A minibinder against cyclin-dependent kinase 16

A proline in a surface loop, with an arginine immediately after it, marked the site on the kinase domain of human cyclin-dependent kinase 16. Both helices of a 69-residue minibinder met at this proline. All structures and binding outcomes below were computed predictions, and none was measured.

Target sequence: YIKLDKLGEGTYATVYKGKSKLTDNLVALKEIRLEHEEGAPCTAIREVSLLKDLKHANIVTLHDIIHTEKSLTLVFEYLDKDLKQYLDDCGNIINMHNVKLFLFQLLRGLAYCHRQKVLHRDLKPQNLLINERGELKLADFGLARAKSIPTKTYSNEVVTLWYRPPDILLGSTDYSTQIDMWGVGCIFYEMATGRPLFPGSTVEEQLHFIFRILGTPTEETWPGILSNEEFKTYNYPKYRAEALLSHAPRLDSDGADLLTKLLQFEGRNRISAEDAMKHPFF

Starting binder: LPMNLDEAREEFREFEAEIPANRETHRRIARRKGISDAETDRHFDEQVAEARRKFRELIRRLEREEREQ

Backbone model:
């Protein structure tokens, strides 16, 4: 592979546009910086190697893994735009037909991976890649497990909390496939309105935005919440739920219903990707 | 694919036509949570105004691009 333009840099990795020497096809090279020269953890390498077996029309293909003493490079198929850039290019207004098409493709890719017991854990518009034919593909599937300790104290541009579920933000260790469904709801809202639903900069602010819109949880809406140590520490105002859908006037009753079923406090209460594909919104 | 000019105009027209039904849907959902129609309408109207601005900006851009062809 040949490195071309640098496409971006994140907390733990740098992404380059690249080209295969054999096929001349464009690739994305995700170069993960190893914090110690002792190499990547063996478990992280094994987990990433298993992701090579994920093959689906709506999943960005992992072609190859290149491991050196100082770096781990993941070779992905190349796509021109992410959903964030697509929204920006459209002036943050896309037709509802395309919202349905993109959402369905997102759900189809998720349903495939969830059947394989593989979670994304970091869904956001930047991880949804779109080609010229309007095909949507999920990038970086399963890679969150390969990360070192999450840095919630880092700068606001490195770790986005906007798509993180409230149960995870409060310390839940229940890593079920429904983790991803909260992010789907946030992305659905963002496609329908052109703006992020819960744009928090800290864990406290993120939960504040969530509770302001959905209402501060009670024992009835979230059993056990009053015993949660982080919840007690933050001492949130007792918000009543706002009309979530008054923030998305382009959604009809089917869209409103689907969005509500995605945006549940607890993962066990969220609609699955498979059931969401069967929703009357489609 | 991004909307062309005809598609953007049609989408805007459809949005405007759907406002009354979508407002009633939002009112109904909000009433179940004890929220007044007046509070719902205030938020709804703010978001309608924002959507209208975005539609108008898009349509003006596409009109300019079509003239440059």
């Amino acid at each position: 592979y040949i490195k071309l333009d640098k496409l971006g840099e994140g907390t733990y990795a740098t992404v380059y546009k690249g080209k295969s020497k054999l096929t001349d096809n464009l690739v994305a090279l995700k170069e993960i910086r190893l914090e110690h020269e002792e190499g990547a953890p063996c478990t992280a390498i094994r987990e990433v190697s298993l992701l090579k077996d994920l093959k689906h029309a709506n999943i960005v293909t992992l072609h190859d893994i290149i491991h050196t003493e100082k770096s781990l490079t993941l070779v992905f198929e190349y796509l021109d735009k992410d959903l964030k850039q697509y929204l920006d290019d459209c002036g943050n207004i896309i037709n509802m037909h395309n919202v349905k098409l993109f959402l369905f493709q997102l759900l189809r890719g998720l349903a495939y991976c969830h059947r394989q017991k593989v979670l994304h854990r970091d869904l956001k518009p930047q991880n949804l890649l779109i080609n010229e034919r309007g095909e949507l593909k999920l990038a970086d599937f399963g890679l969150a497990r390969a990360k070192s300790i999450p840095t919630k104290t880092y700068s606001n541009e490195v770790v986005t909390l906007w798509y993180r579920p409230p149960d995870i933000l409060l310390g839940s260790t229940d890593y079920s496939t429904q983790i991803d469904m909260w992010g789907v709801g946030c992305i659905f809202y963002e496609m329908a309105t052109g703006r992020p639903l819960f744009p928090g900069s800290t864990v406290e602010e993120q939960l504040h935005f969530i509770f302001r819109i959905l209402g501060t949880p009670t024992e009835e809406t979230w059993p056990g919440i009053l015993s949660n140590e982080e919840f007690k520490t933050y001492n949130y105002p007792k918000y009543r739920a706002e009309a979530l859908l008054s923030h998305a006037p382009r959604l009809d009753s089917d869209g409103a219903d689907l969005l509500t079923k995605l945006l549940q406090f607890e993962g066990r209460n969220r609609i699955s990707a498979e059931d969401a594909m069967k929703h009357p919104f489609f | 694919l991004p909307m062309n000019l005809d598609e953007a105009r049609e989408e805007f027209r459809e949005f405007e036509a759907e406002i009354p039904a979508n407002r009633e849907t939002h009112r109904r959902i909000a009433r179940r949570k004890g929220i007044s129609d007046a509070e719902t309408d205030r938020h709804f109207d703010e978001q309608v105004a924002e959507a209208r601005r975005k539609f108008r900006e898009l349509i003006r851009r596409l009109e300019r691009e079509e003239r440059e062809q």

Each variant was made from the best design so far, called the working design, and compared with it. Swaps were always in the binder, and the residues they touched belonged to the target.

1. The first variant changed glutamate 11 to phenylalanine and glycine 34 to glutamate. Glu11 had formed a salt bridge with Arg250, hydrogen-bonded to the Met96 backbone and rested on Asn95; Gly34 had grazed Arg240. This form was predicted to grip the target far less tightly and was set aside. No reliable bound arrangement emerged. Phenylalanine could replace neither polar bond, a likely cause, although the second swap may have contributed.

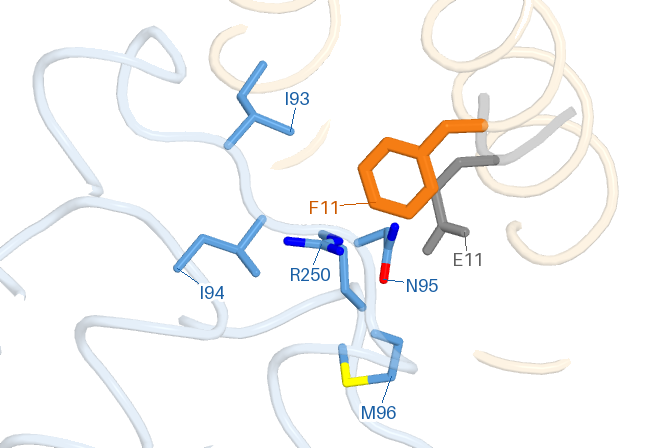
Glutamate 11 to phenylalanine, with the old side chain gray, the new one orange, and target residues including Asn95, Met96 and Arg250 blue. Throughout, dashed lines are the polar contacts of just the one model drawn; only those that persist from model to model count as bonds in the text.

2. Leucine 1 to proline altered the binder's tip, where the backbone had hydrogen-bonded to Tyr86 and Asn98. Predicted binding stayed about level, and leucine was retained. Proline made the same bonds, which suggested that they depended little on the side chain.

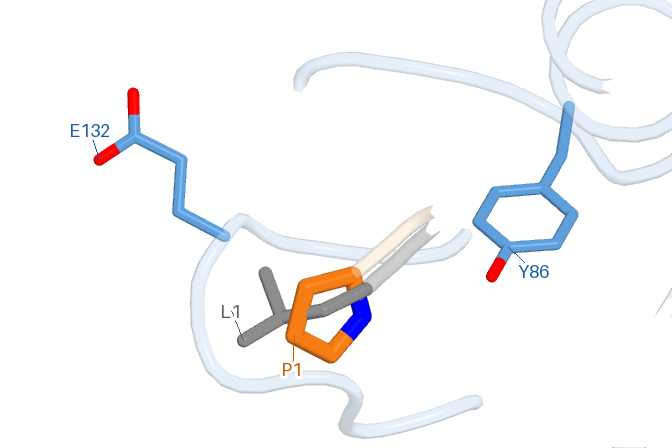
Leucine 1 to proline, beside target Tyr86 and Glu132.

3. Lysine 33 to asparagine replaced a first-helix residue that had leaned on Ala241. The variant's computed affinity was maintained, and the working design stood. Asparagine also reached Ala241, so neither length nor positive charge seemed necessary.

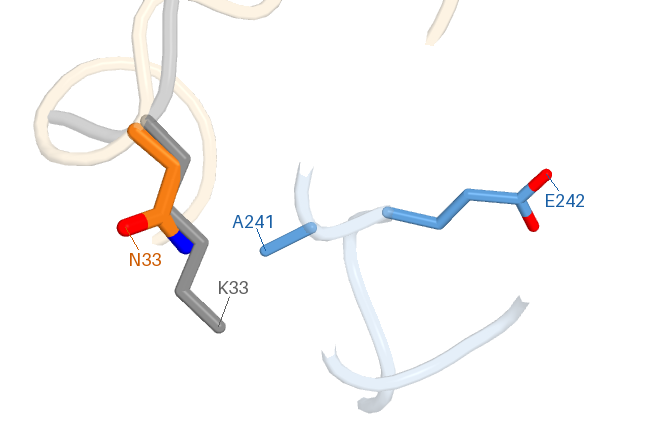
Lysine 33 to asparagine, beside target Ala241 and Glu242.

4. Histidine 26 to phenylalanine came with alanine 51 to methionine. His26, in the first helix, had lain against Leu245, Ser246 and Pro249, hydrogen-bonding to the backbones of the first two; Ala51, in the second, had scarcely reached Ile93. For modelled binding the pair was beneficial, and it entered the working design. Phe26 gave up the hydrogen bonds but kept the packing and added Ala248, while Met51 reached Thr193 and Arg250. The binder's Leu1 also met Gly134. Broader nonpolar contact probably outweighed the lost bonds, though neither swap could be credited alone.

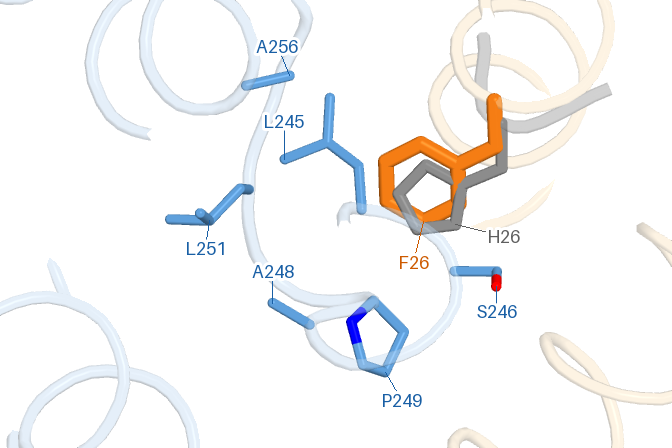
Histidine 26 to phenylalanine, among target Leu245, Ser246, Ala248 and Pro249.

5. Alanine 30 to leucine and glutamate 50 to aspartate changed residues that had only brushed Ala243 and Arg195, respectively. Once they were introduced, the design became a weaker binder in the model, and both were dropped. Leu30 settled on Ala243 and Asp50 formed a salt bridge with Arg195, but the binder's Phe26 lost Pro249. The new contacts may have come at the expense of the neighboring fit.

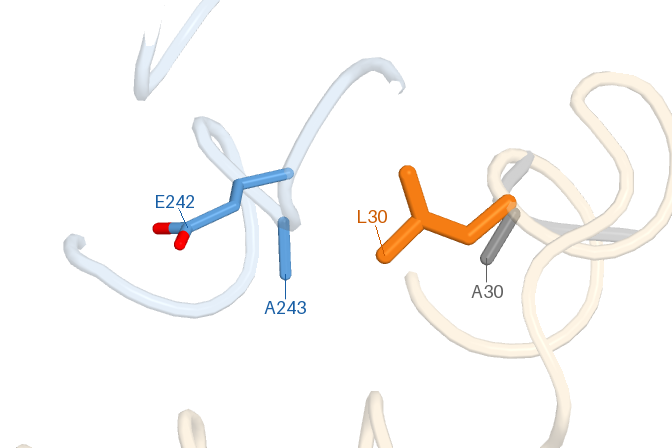
Alanine 30 to leucine, beside target Glu242 and Ala243.

6. Asparagine 22 to isoleucine was paired with leucine 58 to lysine. Asn22 had hydrogen-bonded to the backbones of Pro249 and Leu251, and Leu58 had covered Ile93. This form was expected to hold the target much less tightly and was discarded. The model could not place it with confidence. Isoleucine lacked the bonding amide and lysine brought charge to a nonpolar contact; either could have been responsible.

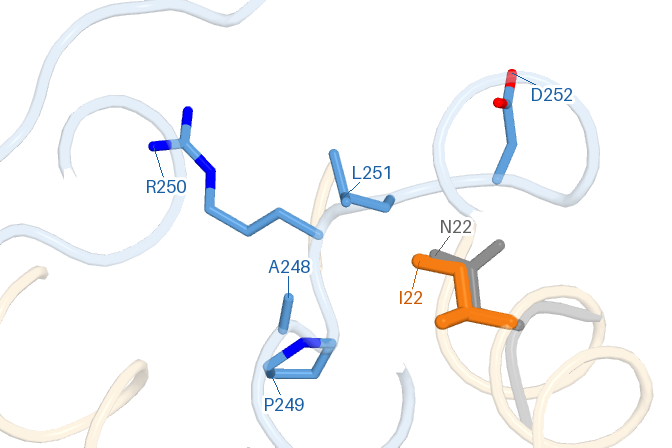
Asparagine 22 to isoleucine, with the variant overlaid on the earlier design's pose near target Pro249, Arg250 and Leu251.

7. Glutamate 11 to lysine accompanied alanine 30 to valine. Glu11 had engaged Asn95, Met96 and Arg250, while Ala30 had skimmed Ala243. Predicted binding fell steeply, and neither swap was kept. No dependable complex was found. Lysine would have faced Arg250 with a like charge, and both variants lacking Glu11 had fared badly, although each carried a second swap.

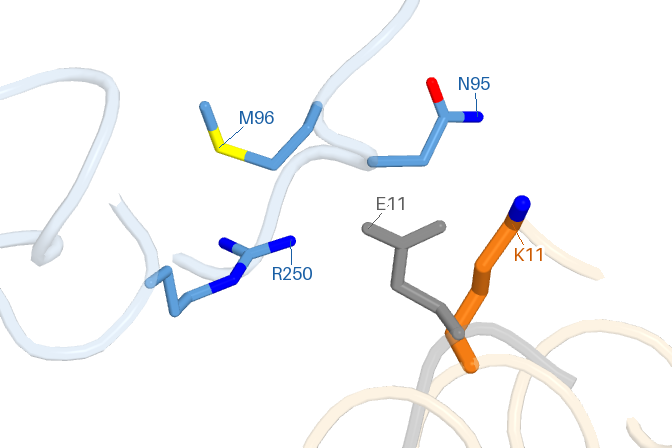
Glutamate 11 to lysine, with target Asn95, Met96 and Arg250.

8. Lysine 54 to methionine was combined with glutamate 68 to alanine. Lys54, in the second helix, had touched Ile93 and hydrogen-bonded to the Thr193 backbone, close to the positive Arg195; Glu68 had made no lasting contact. Computed affinity increased, and both swaps were carried forward. Met54 lay against Asn92 and Ile93, while Ala68 stayed clear of the target. Removing charge repulsion while preserving packing was the likeliest explanation, though the swaps were not separated.

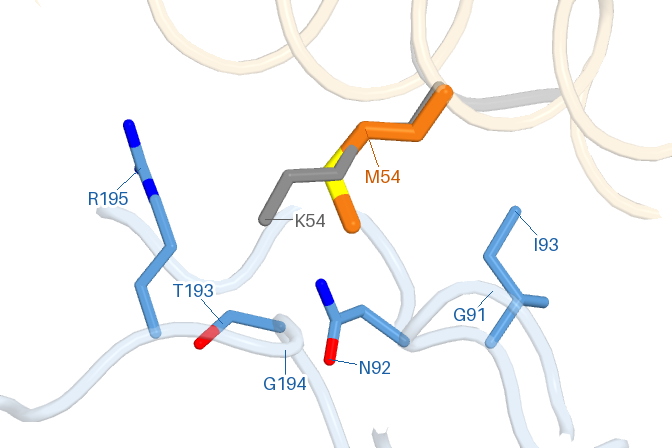
Lysine 54 to methionine, near target Asn92, Ile93, Thr193 and Arg195.

9. Asparagine 22 to leucine, made alone, replaced the amide bonded to the Pro249 backbone. For predicted binding it was strongly detrimental, and asparagine stayed. Leucine made only glancing contact with Pro249, Leu251 and Asp252. Since the two side chains were similar in size, the missing hydrogen bonding probably accounted for the loss.

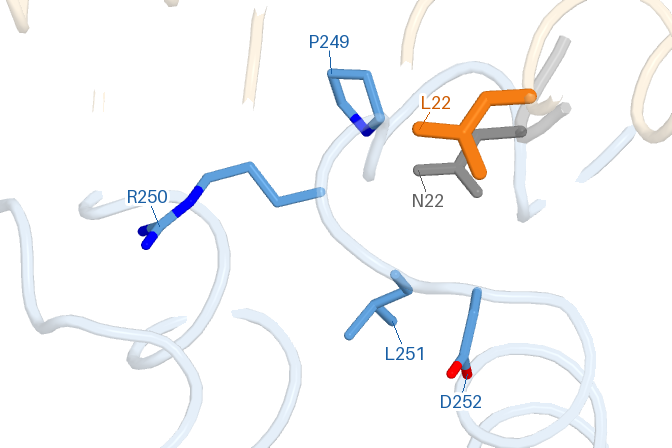
Asparagine 22 to leucine, beside target Pro249, Leu251 and Asp252.

10. Asparagine 22 to arginine came with a return of phenylalanine 26 to histidine. Asn22 had bonded to the Pro249 backbone, and Phe26 had touched Leu245, Ser246, Ala248 and Ala256. With these swaps, the design became a far weaker binder by prediction, and they were abandoned. Arg22 lay on Leu251 and Asp252 without the backbone bond. His26 recovered its hydrogen bonds but covered less surface. Arginine was perhaps too long to bond as asparagine had, though the reversion may have shared the blame.

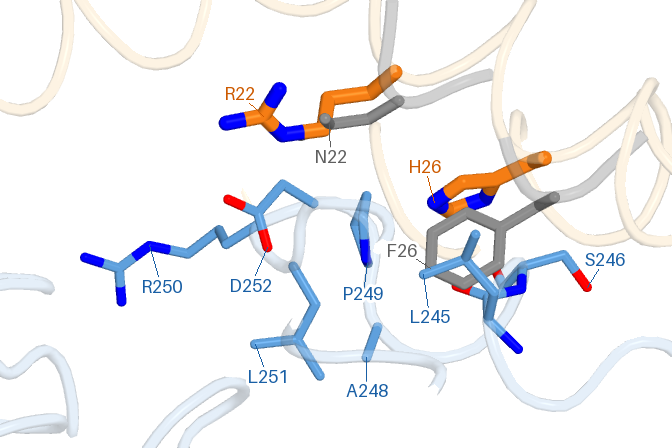
Phenylalanine 26 to histidine and asparagine 22 to arginine, along the target from Leu245 to Asp252.

11. Glutamate 39 to isoleucine replaced a second-helix residue that had formed a salt bridge with Arg240. This form was predicted to grip about as tightly, and glutamate remained. Ile39 found no steady partner, while the binder's Glu50 settled against Arg195. The bridge apparently contributed little, as is common for ion pairs exposed to water.

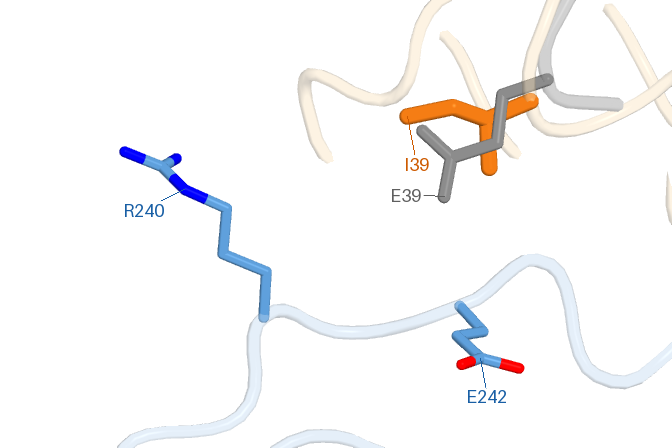
Glutamate 39 to isoleucine, near target Arg240 and Glu242.

12. Glutamate 50 to lysine was joined by leucine 58 to aspartate. Glu50 had grazed Arg195, and Leu58 had rested on Ile93. Modelled binding went down, and the working design was unchanged. Lys50 put positive charge near Arg195. Asp58 hydrogen-bonded to Asn92 and the Ile93 backbone, but the binder's Arg61 lost its bond to the Asp89 backbone. Repulsion and the loss of leucine's nonpolar cover plausibly outweighed the new bonds.

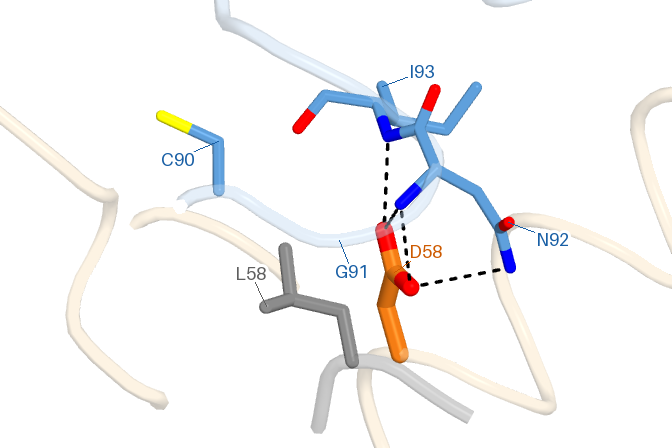
Leucine 58 to aspartate, beside target Gly91, Asn92 and Ile93.

13. Phenylalanine 44 to isoleucine replaced a second-helix ring that had lain on Pro249. The variant's expected affinity decreased, so phenylalanine was kept. Ile44 touched Ser246 instead. Aromatic faces stack well against proline, and the smaller, branched side chain probably could not supply that fit.

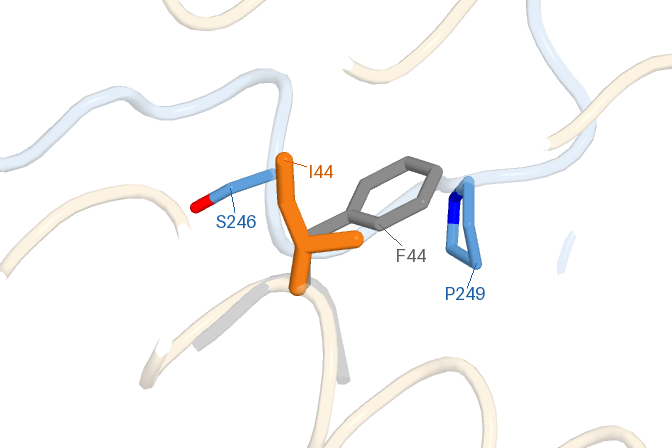
Phenylalanine 44 to isoleucine, with target Ser246 and Pro249.

14. Glutamine 47 to glycine removed a second-helix side chain that had hydrogen-bonded to Arg195 and touched His247 and Pro249. The swap was beneficial for predicted binding and joined the working design. Gly47 hardly met the target, but the binder's Met51, one turn away, now reached Pro249. Glutamine may have crowded that spot, although the contacts did not fully explain the gain.

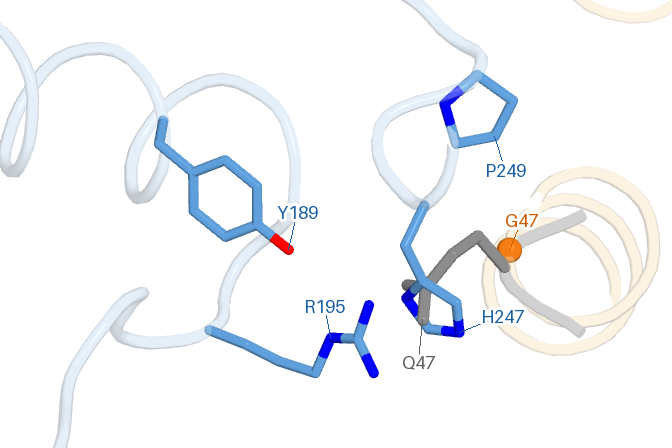
Glutamine 47 to glycine, near target Arg195, His247 and Pro249.

15. Leucine 1 to isoleucine revisited the tip, which had bonded through its backbone to Tyr86 and nestled against Tyr86 and Gly134. The design became neither a tighter nor a weaker binder in the model, and leucine stayed. Ile1 kept the bond but lost the packing, again suggesting that this side chain mattered little.

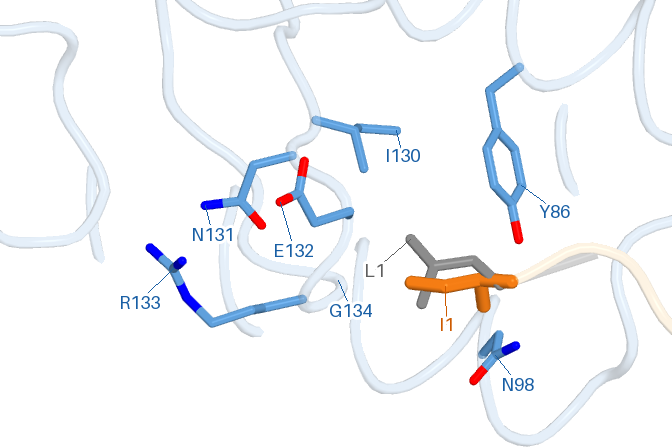
Leucine 1 to isoleucine, near target Tyr86, Asn98 and Gly134.

16. Lysine 33 to glutamate reversed the charge of the residue resting on Ala241. This form was computed to hold the target about as tightly and was not adopted. Glu33 only brushed Ala241, consistent with a tolerant position at the interface's edge.

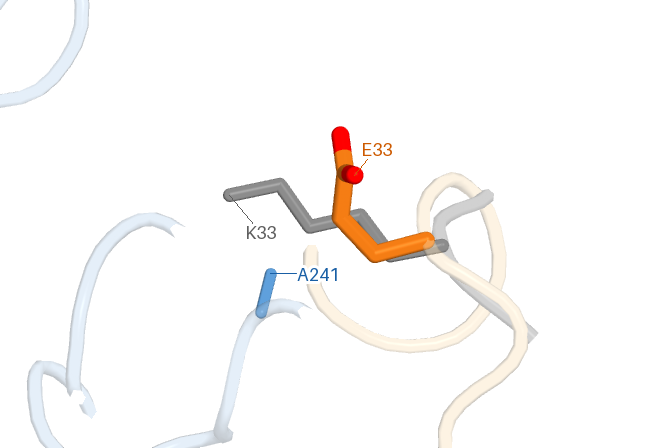
Lysine 33 to glutamate, beside target Ala241.

The best design overall was variant 14, predicted to bind far better than the start and with a confidently modelled interface. It carried histidine 26 to phenylalanine, glutamine 47 to glycine, alanine 51 to methionine, lysine 54 to methionine and glutamate 68 to alanine.

Final binder: LPMNLDEAREEFREFEAEIPANRETFRRIARRKGISDAETDRHFDEGVAEMRRMFRELIRRLEREERAQ

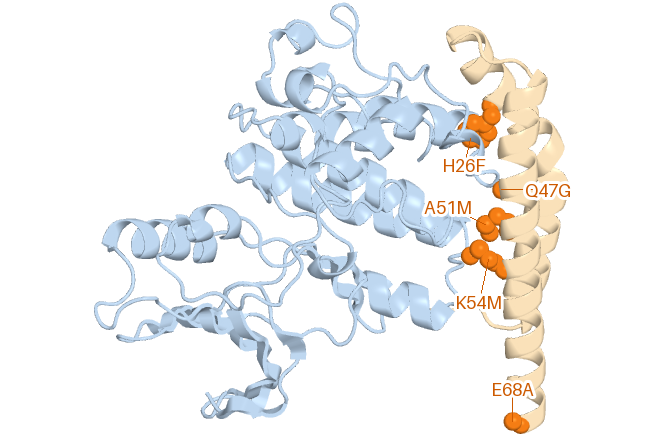
The final complex, with the target pale blue, the binder pale orange and side chains differing from the start as orange spheres.

The predictions favored a largely nonpolar interface held by selected polar anchors. The clearest anchor was the binder's Asn22, a short amide bonded to the target backbone at Pro249 and Leu251. Glu11, paired with the target's Arg250, appeared to be another, although it was never changed alone. The target's Pro249 was best served by an aromatic ring at binder position 44 and by glycine rather than glutamine at 47. Evidence from paired swaps supported Phe26 against the target's Leu245 and Ala248, and Met51, Met54 and Leu58 around its Ile93.

Binder positions 1, 33 and 39 tolerated the swaps tried. The predictions argued against nonpolar or long replacements at 22 and, less firmly, against charge at 58, added bulk at 30 and positive side chains facing the target's Arg195 or Arg250.